User: The target is a DUF1819 domain-containing protein from Bacillota, possibly just one domain of it, and the binder is a nanobody.

Target: MISKDYRASIKVVGTVLPDAKLILKKYLELKDLELLRKEVLENNLILKTSRRRAETIFYELRKRYLYDQLDGYNENSFIYFLKKIDSDSIINLLLYYYLCKEERIIYEYIVNLVYEKYNNGSLGISSADTTKFILDIAKKDENVSKWSERTINDVRSGMMGVLKEFGFINSRIRPRFNKPFIPSIIFYYVLYMNRDSIKTIEDVYRCKDFHLFLLLENDINILLEEAYRNEVLDFGRDESRTLIYKYKDIKEIIDDYVNGEIQ

Starting design: EVQLVESGGGLVQPGGSLTLSCAASGFTFSYYAMAWYRQAPGKKRELVAAIDPFGDTAYMDSVKGRFTISRDNAKNSVYLQMNSLRAEDTAVYYCARINYLFDQVYSWGQGTLVTVSS

This is the structural model for those sequences.
Amino acid sequence: MISKDYRASIKVVGTVLPDAKLILKKYLELKDLELLRKEVLENNLILKTSRRRAETIFYELRKRYLYDQLDGYNENSFIYFLKKIDSDSIINLLLYYYLCKEERIIYEYIVNLVYEKYNNGSLGISSADTTKFILDIAKKDENVSKWSERTINDVRSGMMGVLKEFGFINSRIRPRFNKPFIPSIIFYYVLYMNRDSIKTIEDVYRCKDFHLFLLLENDINILLEEAYRNEVLDFGRDESRTLIYKYKDIKEIIDDYVNGEIQ
Amino acid sequence: EVQLVESGGGLVQPGGSLTLSCAASGFTFSYYAMAWYRQAPGKKRELVAAIDPFGDTAYMDSVKGRFTISRDNAKNSVYLQMNSLRAEDTAVYYCARINYLFDQVYSWGQGTLVTVSS
Repeated sequence: MISKDYRASIKVVGTVLPDAKLILKKYLELKDLELLRKEVLENNLILKTSRRRAETIFYELRKRYLYDQLDGYNENSFIYFLKKIDSDSIINLLLYYYLCKEERIIYEYIVNLVYEKYNNGSLGISSADTTKFILDIAKKDENVSKWSERTINDVRSGMMGVLKEFGFINSRIRPRFNKPFIPSIIFYYVLYMNRDSIKTIEDVYRCKDFHLFLLLENDINILLEEAYRNEVLDFGRDESRTLIYKYKDIKEIIDDYVNGEIQ
Repeated sequence: EVQLVESGGGLVQPGGSLTLSCAASGFTFSYYAMAWYRQAPGKKRELVAAIDPFGDTAYMDSVKGRFTISRDNAKNSVYLQMNSLRAEDTAVYYCARINYLFDQVYSWGQGTLVTVSS
């Protein structure tokens, strides 16, 4: 297993969801990262009081959402989704997914602690639980062991802020779980982005990316049935229940979703 | 069209060192994460090291501390410095252009053989 270093970036930048939407909307217009950089830094697109703050936000948002972009007409699946889908609630779930995938500490916090508490029937997740999670990482990781008490507190607040901002808890103070509705198009997106590792029905249950959305086994069963009805998936008759991906590309699924051919 | 050309493989003694190079063309190199994969005979191809466009790196556990991935955006090149080589490091090493978040490979090189043998 390959792994990234842990980062405390969530304390520095936070979710910055309004800024992310402004930058991504401008990118869809410009389709050029250097022109976008000029809009953010020279034309103050996100209305920050200092150039340094704008630079920091742009750097982190580029790492989350805008690296591996292709020149010209070779749009990746993320950019294609943003171009075609105009629902704020659906877009927010996609932005949440990419934030979690970029930030190892947030990813592990959600799939290893938050999901397990939710699956075990806990009403919410506490600041104490979150602090303990960070301290347990500090016991194993040299860089996190060097974090000051202030950094640990700020990262804790930032991680709980992610859950709050994206609707998975109702408050950062005495938080209770408040899972948003997870549309099938988000399920298909995650499925197709992981299709190289998801070959059987059992692989779907084991894929931790679905745990980011607090999807329990019954939720996944319902989504798999919808995938069958929408002709996104078929199921092999073999003992392992091999998945048959009916679409070649998530972009085709997005097109049919927008056209009303998939619900 | 995308091309990835590996070089620097060869025969080396256990404990020795090699540097692999990958010359890239046909895409905007500075926009993409790059990686080294390896495949030993009869084994699955496995990710060894990756580097994103911002210089952040990741390594498989068995090579961490021995291998170093680096990139030179001016030369459109990615490198793998391999130190303290072991017999189990014997494999064909592949350069790849990847999606870092999802472990997807957009483009493969042709591979370069590394043999660690006494």

How does the nanobody sit?

Reply: Its CDR1 lies against the target loop carrying Asp68 and Asp71. In CDR2, Asp52 and Asp56 form salt bridges with target Lys63. CDR3 reaches from target Tyr67 and Asp68 to a helical patch around Tyr98 and Met193. Numbering is sequential along each chain and follows no antibody scheme. All structures and outcomes here are computed predictions, not measurements.

User: What does F54Y do in CDR2?

Reply: It gives a poorer predicted binder. Phe54 rests against target Tyr59, Arg62 and Lys63. Tyrosine keeps those contacts, touches target Tyr67 and hydrogen-bonds to Arg62, but binder Leu101 loses its backbone hydrogen bond to Tyr67. Accommodating the hydroxyl may cost more than it gains.

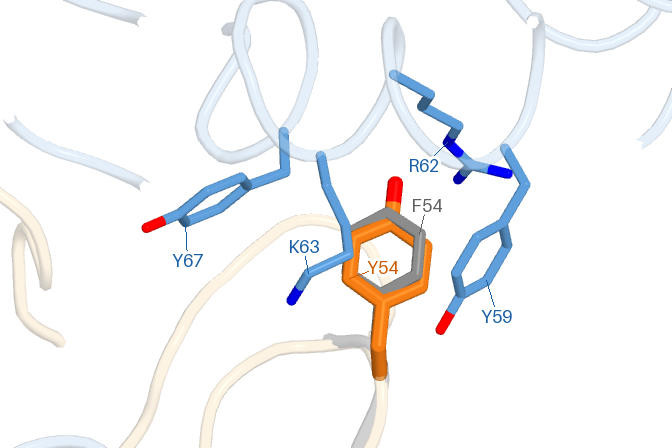
F54Y beside target Tyr59, Arg62, Lys63 and Tyr67, with the old side chain gray, the new one orange and target residues blue. The close-ups each come from a single predicted structure, whose polar contacts are dashed; the text counts only contacts that most of the models share.

User: And Y32D in CDR1?

Reply: The modelled interface deteriorates sharply. Tyr32 lies against target Asp68, whereas the aspartate design cannot be placed reliably. Losing the ring and bringing two negative charges together could both contribute.

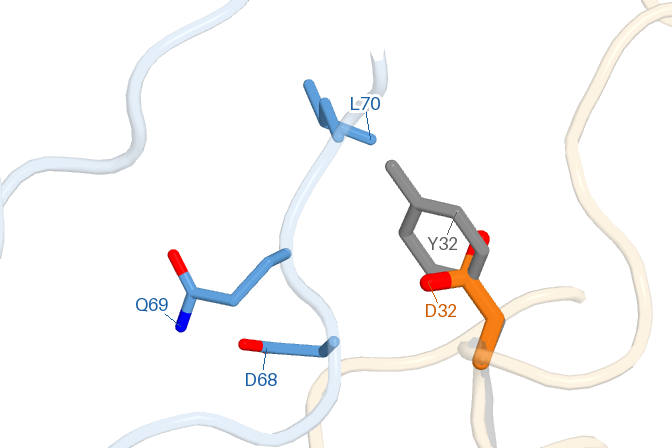
Y32D laid onto the parent's pose, near target Asp68, Gln69 and Leu70.

User: What about F102W in CDR3?

Reply: This change is expected to hurt badly. Phe102 nestles among target Tyr97, Tyr98, Lys101 and Met193. With tryptophan, no dependable arrangement emerges, perhaps because the double ring is too bulky.

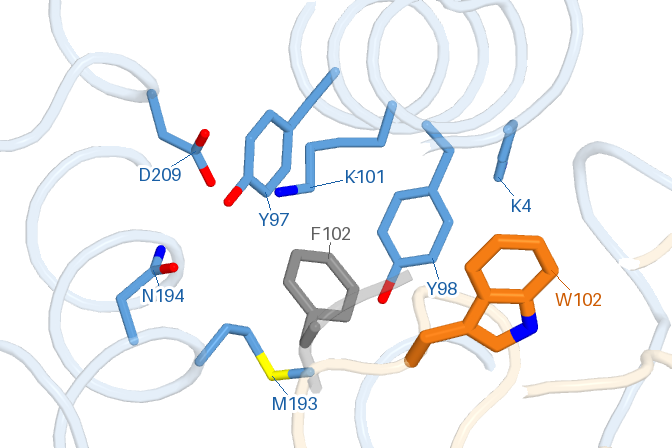
F102W laid onto the parent's pose, among target Tyr97, Tyr98, Lys101 and Met193.

User: And F102V?

Reply: It is a far poorer predicted binder, also with an uncertain placement. Valine is hydrophobic but probably too short to reach phenylalanine's partners. Together, these designs suggest that the patch selects for size and shape.

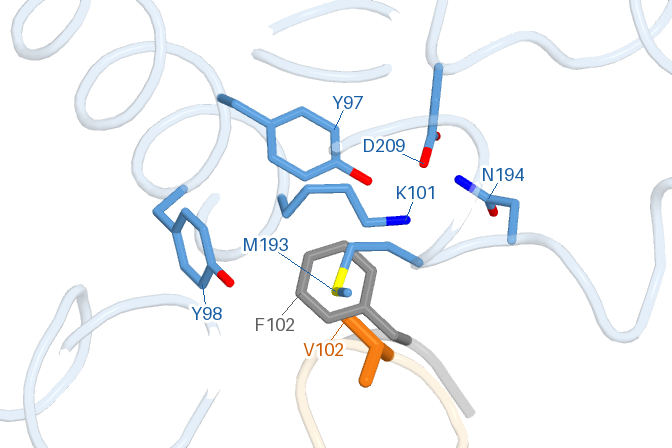
F102V with target Tyr97, Tyr98, Lys101 and Met193.

User: How does A58Y in CDR2 fare?

Reply: The modelled interface deteriorates greatly. Ala58 sits against target Ile2, Ser3 and Lys4, and the tyrosine design has no trustworthy position. There may be room for a methyl group but not a ring.

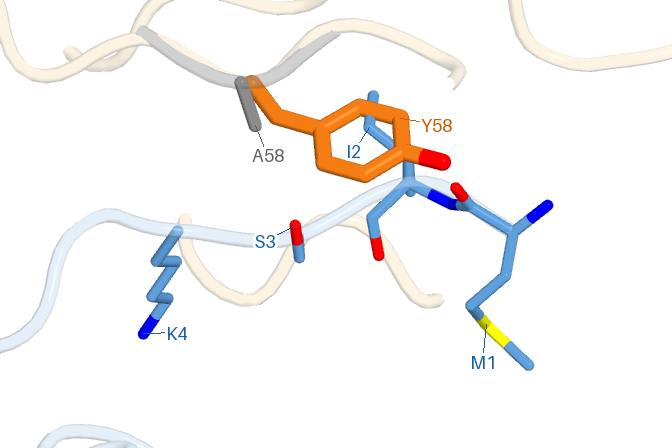
A58Y laid onto the parent's pose, beside target Met1, Ile2, Ser3 and Lys4.

User: What happens with Y100K in CDR3?

Reply: This design is a better predicted binder and becomes the parent sequence. Tyr100 leans on target Lys4 and Tyr67. Lysine forms a salt bridge with target Glu102, hydrogen-bonds to the backbone of Lys63 and Arg64, and lies along Arg64, Tyr65, Tyr67 and Tyr98. Its own backbone bonds to target Tyr67 and Asp68. A well-placed amine plausibly outweighs the contacts that binder Asn99 loses with Asp68 and Leu101 loses with Tyr67.

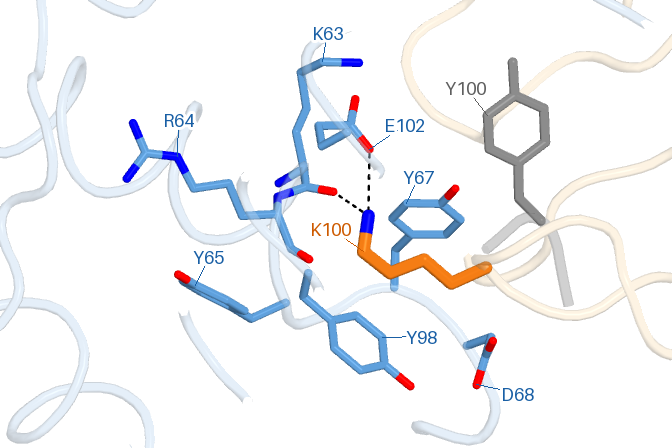
Y100K with the old binder laid onto the new pose, near target Lys63, Arg64, Tyr67 and Glu102.

User: What does K100R do?

Reply: It is expected to hurt considerably. Arginine still bonds to the backbone of target Arg64 and touches Tyr67 and Tyr98, but lacks the Glu102 salt bridge and the Lys63 backbone bond. Its broad, flat tip apparently cannot replace lysine's compact amine, despite the same charge.

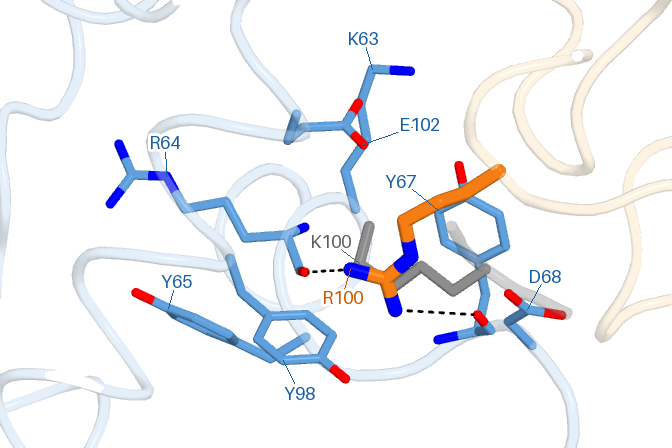
K100R among target Lys63, Arg64, Tyr67, Tyr98 and Glu102.

User: And Y32W in CDR1?

Reply: The result is a poorer predicted binder. In the current parent sequence, Tyr32 contacts target Asp68 and Gln69 and hydrogen-bonds to the Gln69 backbone. Tryptophan retains only the Asp68 contact, while binder Tyr106 loses its hydrogen bond to Asp68. Tyrosine's ring and hydroxyl seem to suit this loop better.

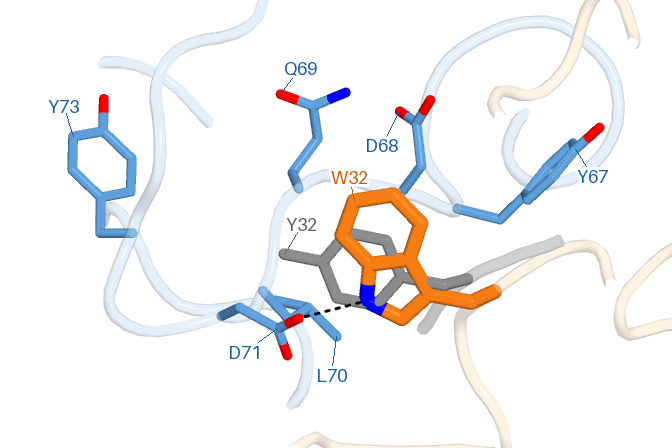
Y32W beside target Asp68, Gln69 and their neighbors.

User: How about K100D?

Reply: The modelled interface deteriorates severely, and the nanobody's placement becomes unreliable. Lysine's partners, target Glu102 and backbone carbonyls, would probably repel a short, negatively charged side chain.

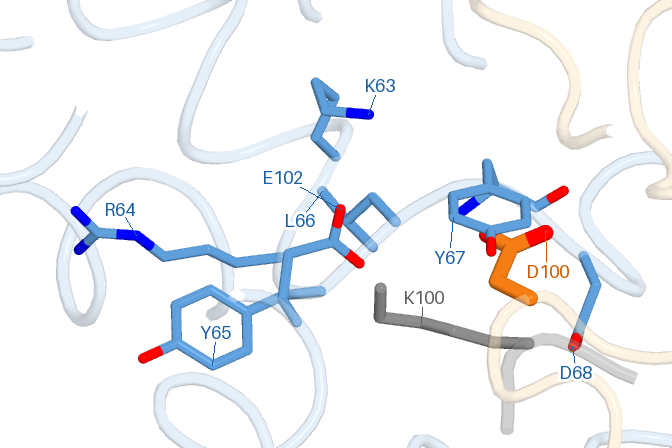
K100D laid onto the parent's pose, near target Lys63, Arg64 and Glu102.

User: What comes of Y106T in CDR3?

Reply: It makes a much poorer predicted binder. Tyr106 both touches and hydrogen-bonds to target Asp68, while threonine yields no convincing complex. Threonine also has a hydroxyl, but likely holds it too near the backbone to reach.

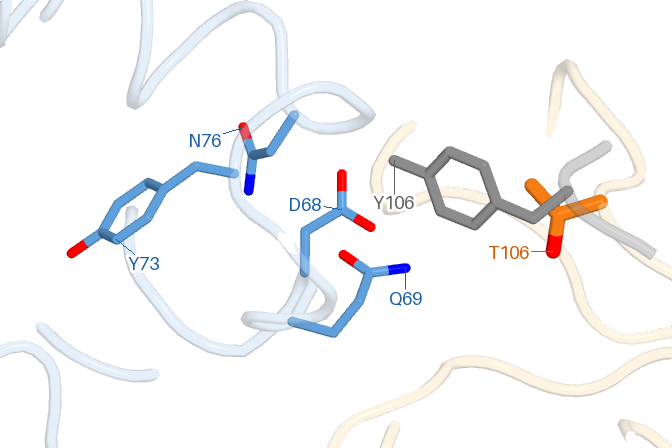
Y106T with target Asp68, Gln69, Tyr73 and Asn76.

User: And P53S in CDR2?

Reply: This change is expected to hurt. Pro53 rests on target Tyr67, which serine only grazes. Binder Asp52 also loses contact with Tyr67, though it gains a salt bridge to target Lys4. Proline may supply both a nonpolar surface and useful loop stiffness.

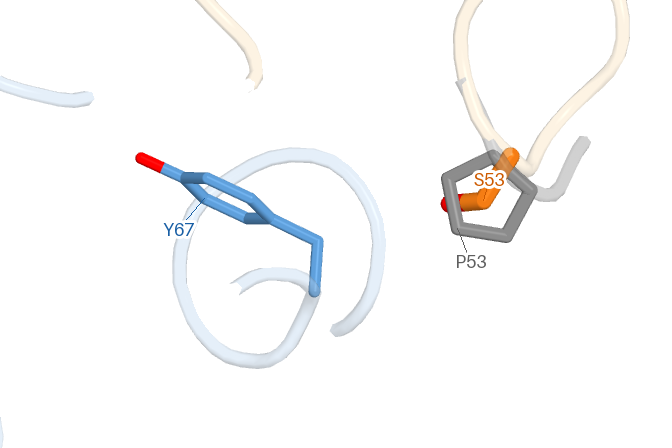
P53S beside target Tyr67.

User: What about A50G, also in CDR2?

Reply: The design is a far poorer predicted binder. Alanine and glycine alike only brush target Ile2, so direct contacts do not explain it. Elsewhere, binder Asp52 loses contact with target Tyr67, binder Leu101 loses target Tyr98, and binder Lys100 trades a backbone bond to target Asp68 for one to Lys4. The methyl group might support the binding loops.

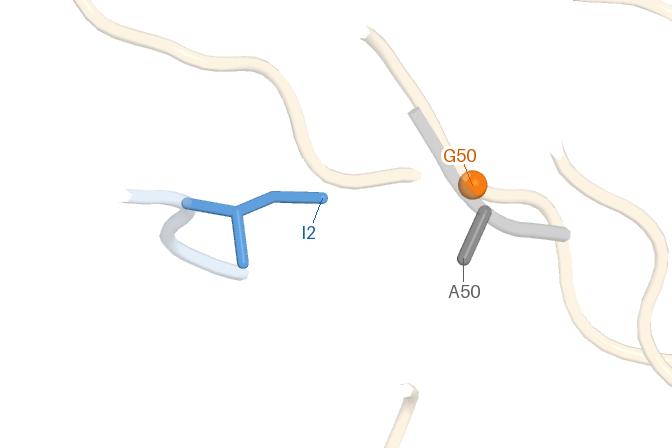
A50G near target Ile2.

User: How does K100H fare?

Reply: It is expected to hurt greatly. Histidine touches target Tyr67 and Tyr98 and hydrogen-bonds to Asp68, but gives up lysine's salt bridge with Glu102 and its bonds to the Lys63 and Arg64 backbone. The shorter, mostly uncharged side chain probably cannot deliver a positive charge to that spot.

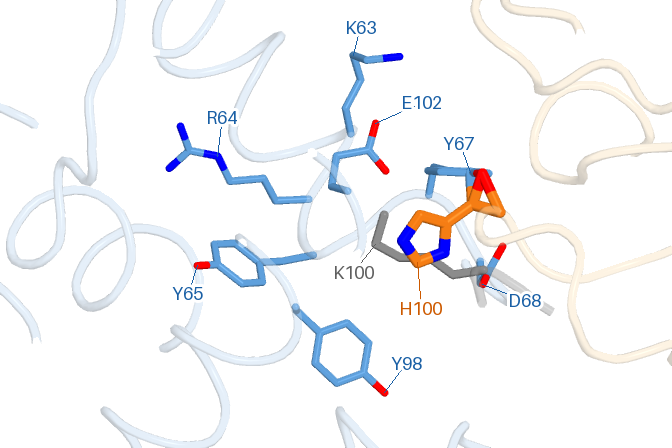
K100H among target Lys63, Arg64, Tyr67, Asp68, Tyr98 and Glu102.

User: What does D103Y do in CDR3?

Reply: The modelled interface improves, and this design becomes the parent sequence. Asp103 scarcely reaches target Met193 and Asp196, whereas tyrosine settles against target Ile2. Binder Asn99 regains its hydrogen bond to target Asp68, and Leu101 its contact with Tyr67, although binder Thr28 loses its bonds to target Asp71. The gain may come from the new hydrophobic contact, from removing an acid near Asp196, or both.

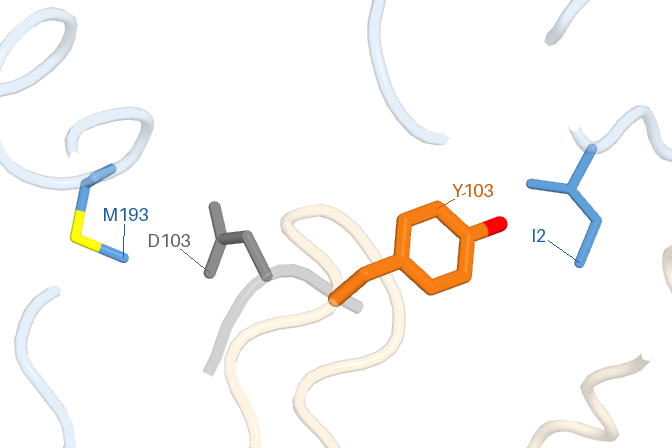
D103Y with target Ile2 and Met193.

User: Which design is best overall?

Reply: The one carrying Y100K and D103Y. It is a far better predicted binder than the starting design, and its interface is modelled with confidence.

Final design: EVQLVESGGGLVQPGGSLTLSCAASGFTFSYYAMAWYRQAPGKKRELVAAIDPFGDTAYMDSVKGRFTISRDNAKNSVYLQMNSLRAEDTAVYYCARINKLFYQVYSWGQGTLVTVSS

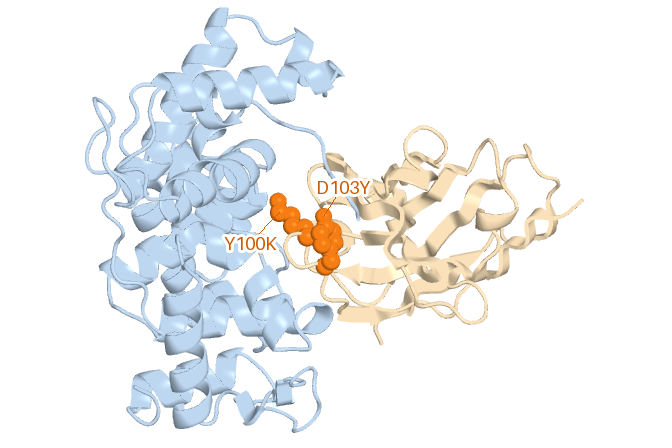
The whole final complex, with the target pale blue, the binder pale orange and the Y100K and D103Y side chains as orange spheres.

User: What does this target want from a binder?

Reply: In CDR3, the predictions favor lysine at 100, reaching target Glu102 and the Lys63 backbone; tyrosine, arginine, histidine and aspartate all do worse. They also favor phenylalanine at 102 for the target patch around Tyr98 and Met193, and tyrosine over aspartate at 103, against target Ile2. Target Asp68 appears well served by binder tyrosines at 32 and 106.

In CDR2, the predictions prefer Pro53 to serine, Phe54 to tyrosine, and alanine at both 50 and 58. Binder Asp52 and Asp56 pair with target Lys63, and binder Leu101 lies on target Tyr67, Tyr98 and Lys101, though no design tests those three positions.

The changes most expected to hurt, and so to avoid, are replacing Lys100, adding bulk at 58 or 102, shrinking the side chain at 50, 102 or 106, and putting an acid at 32.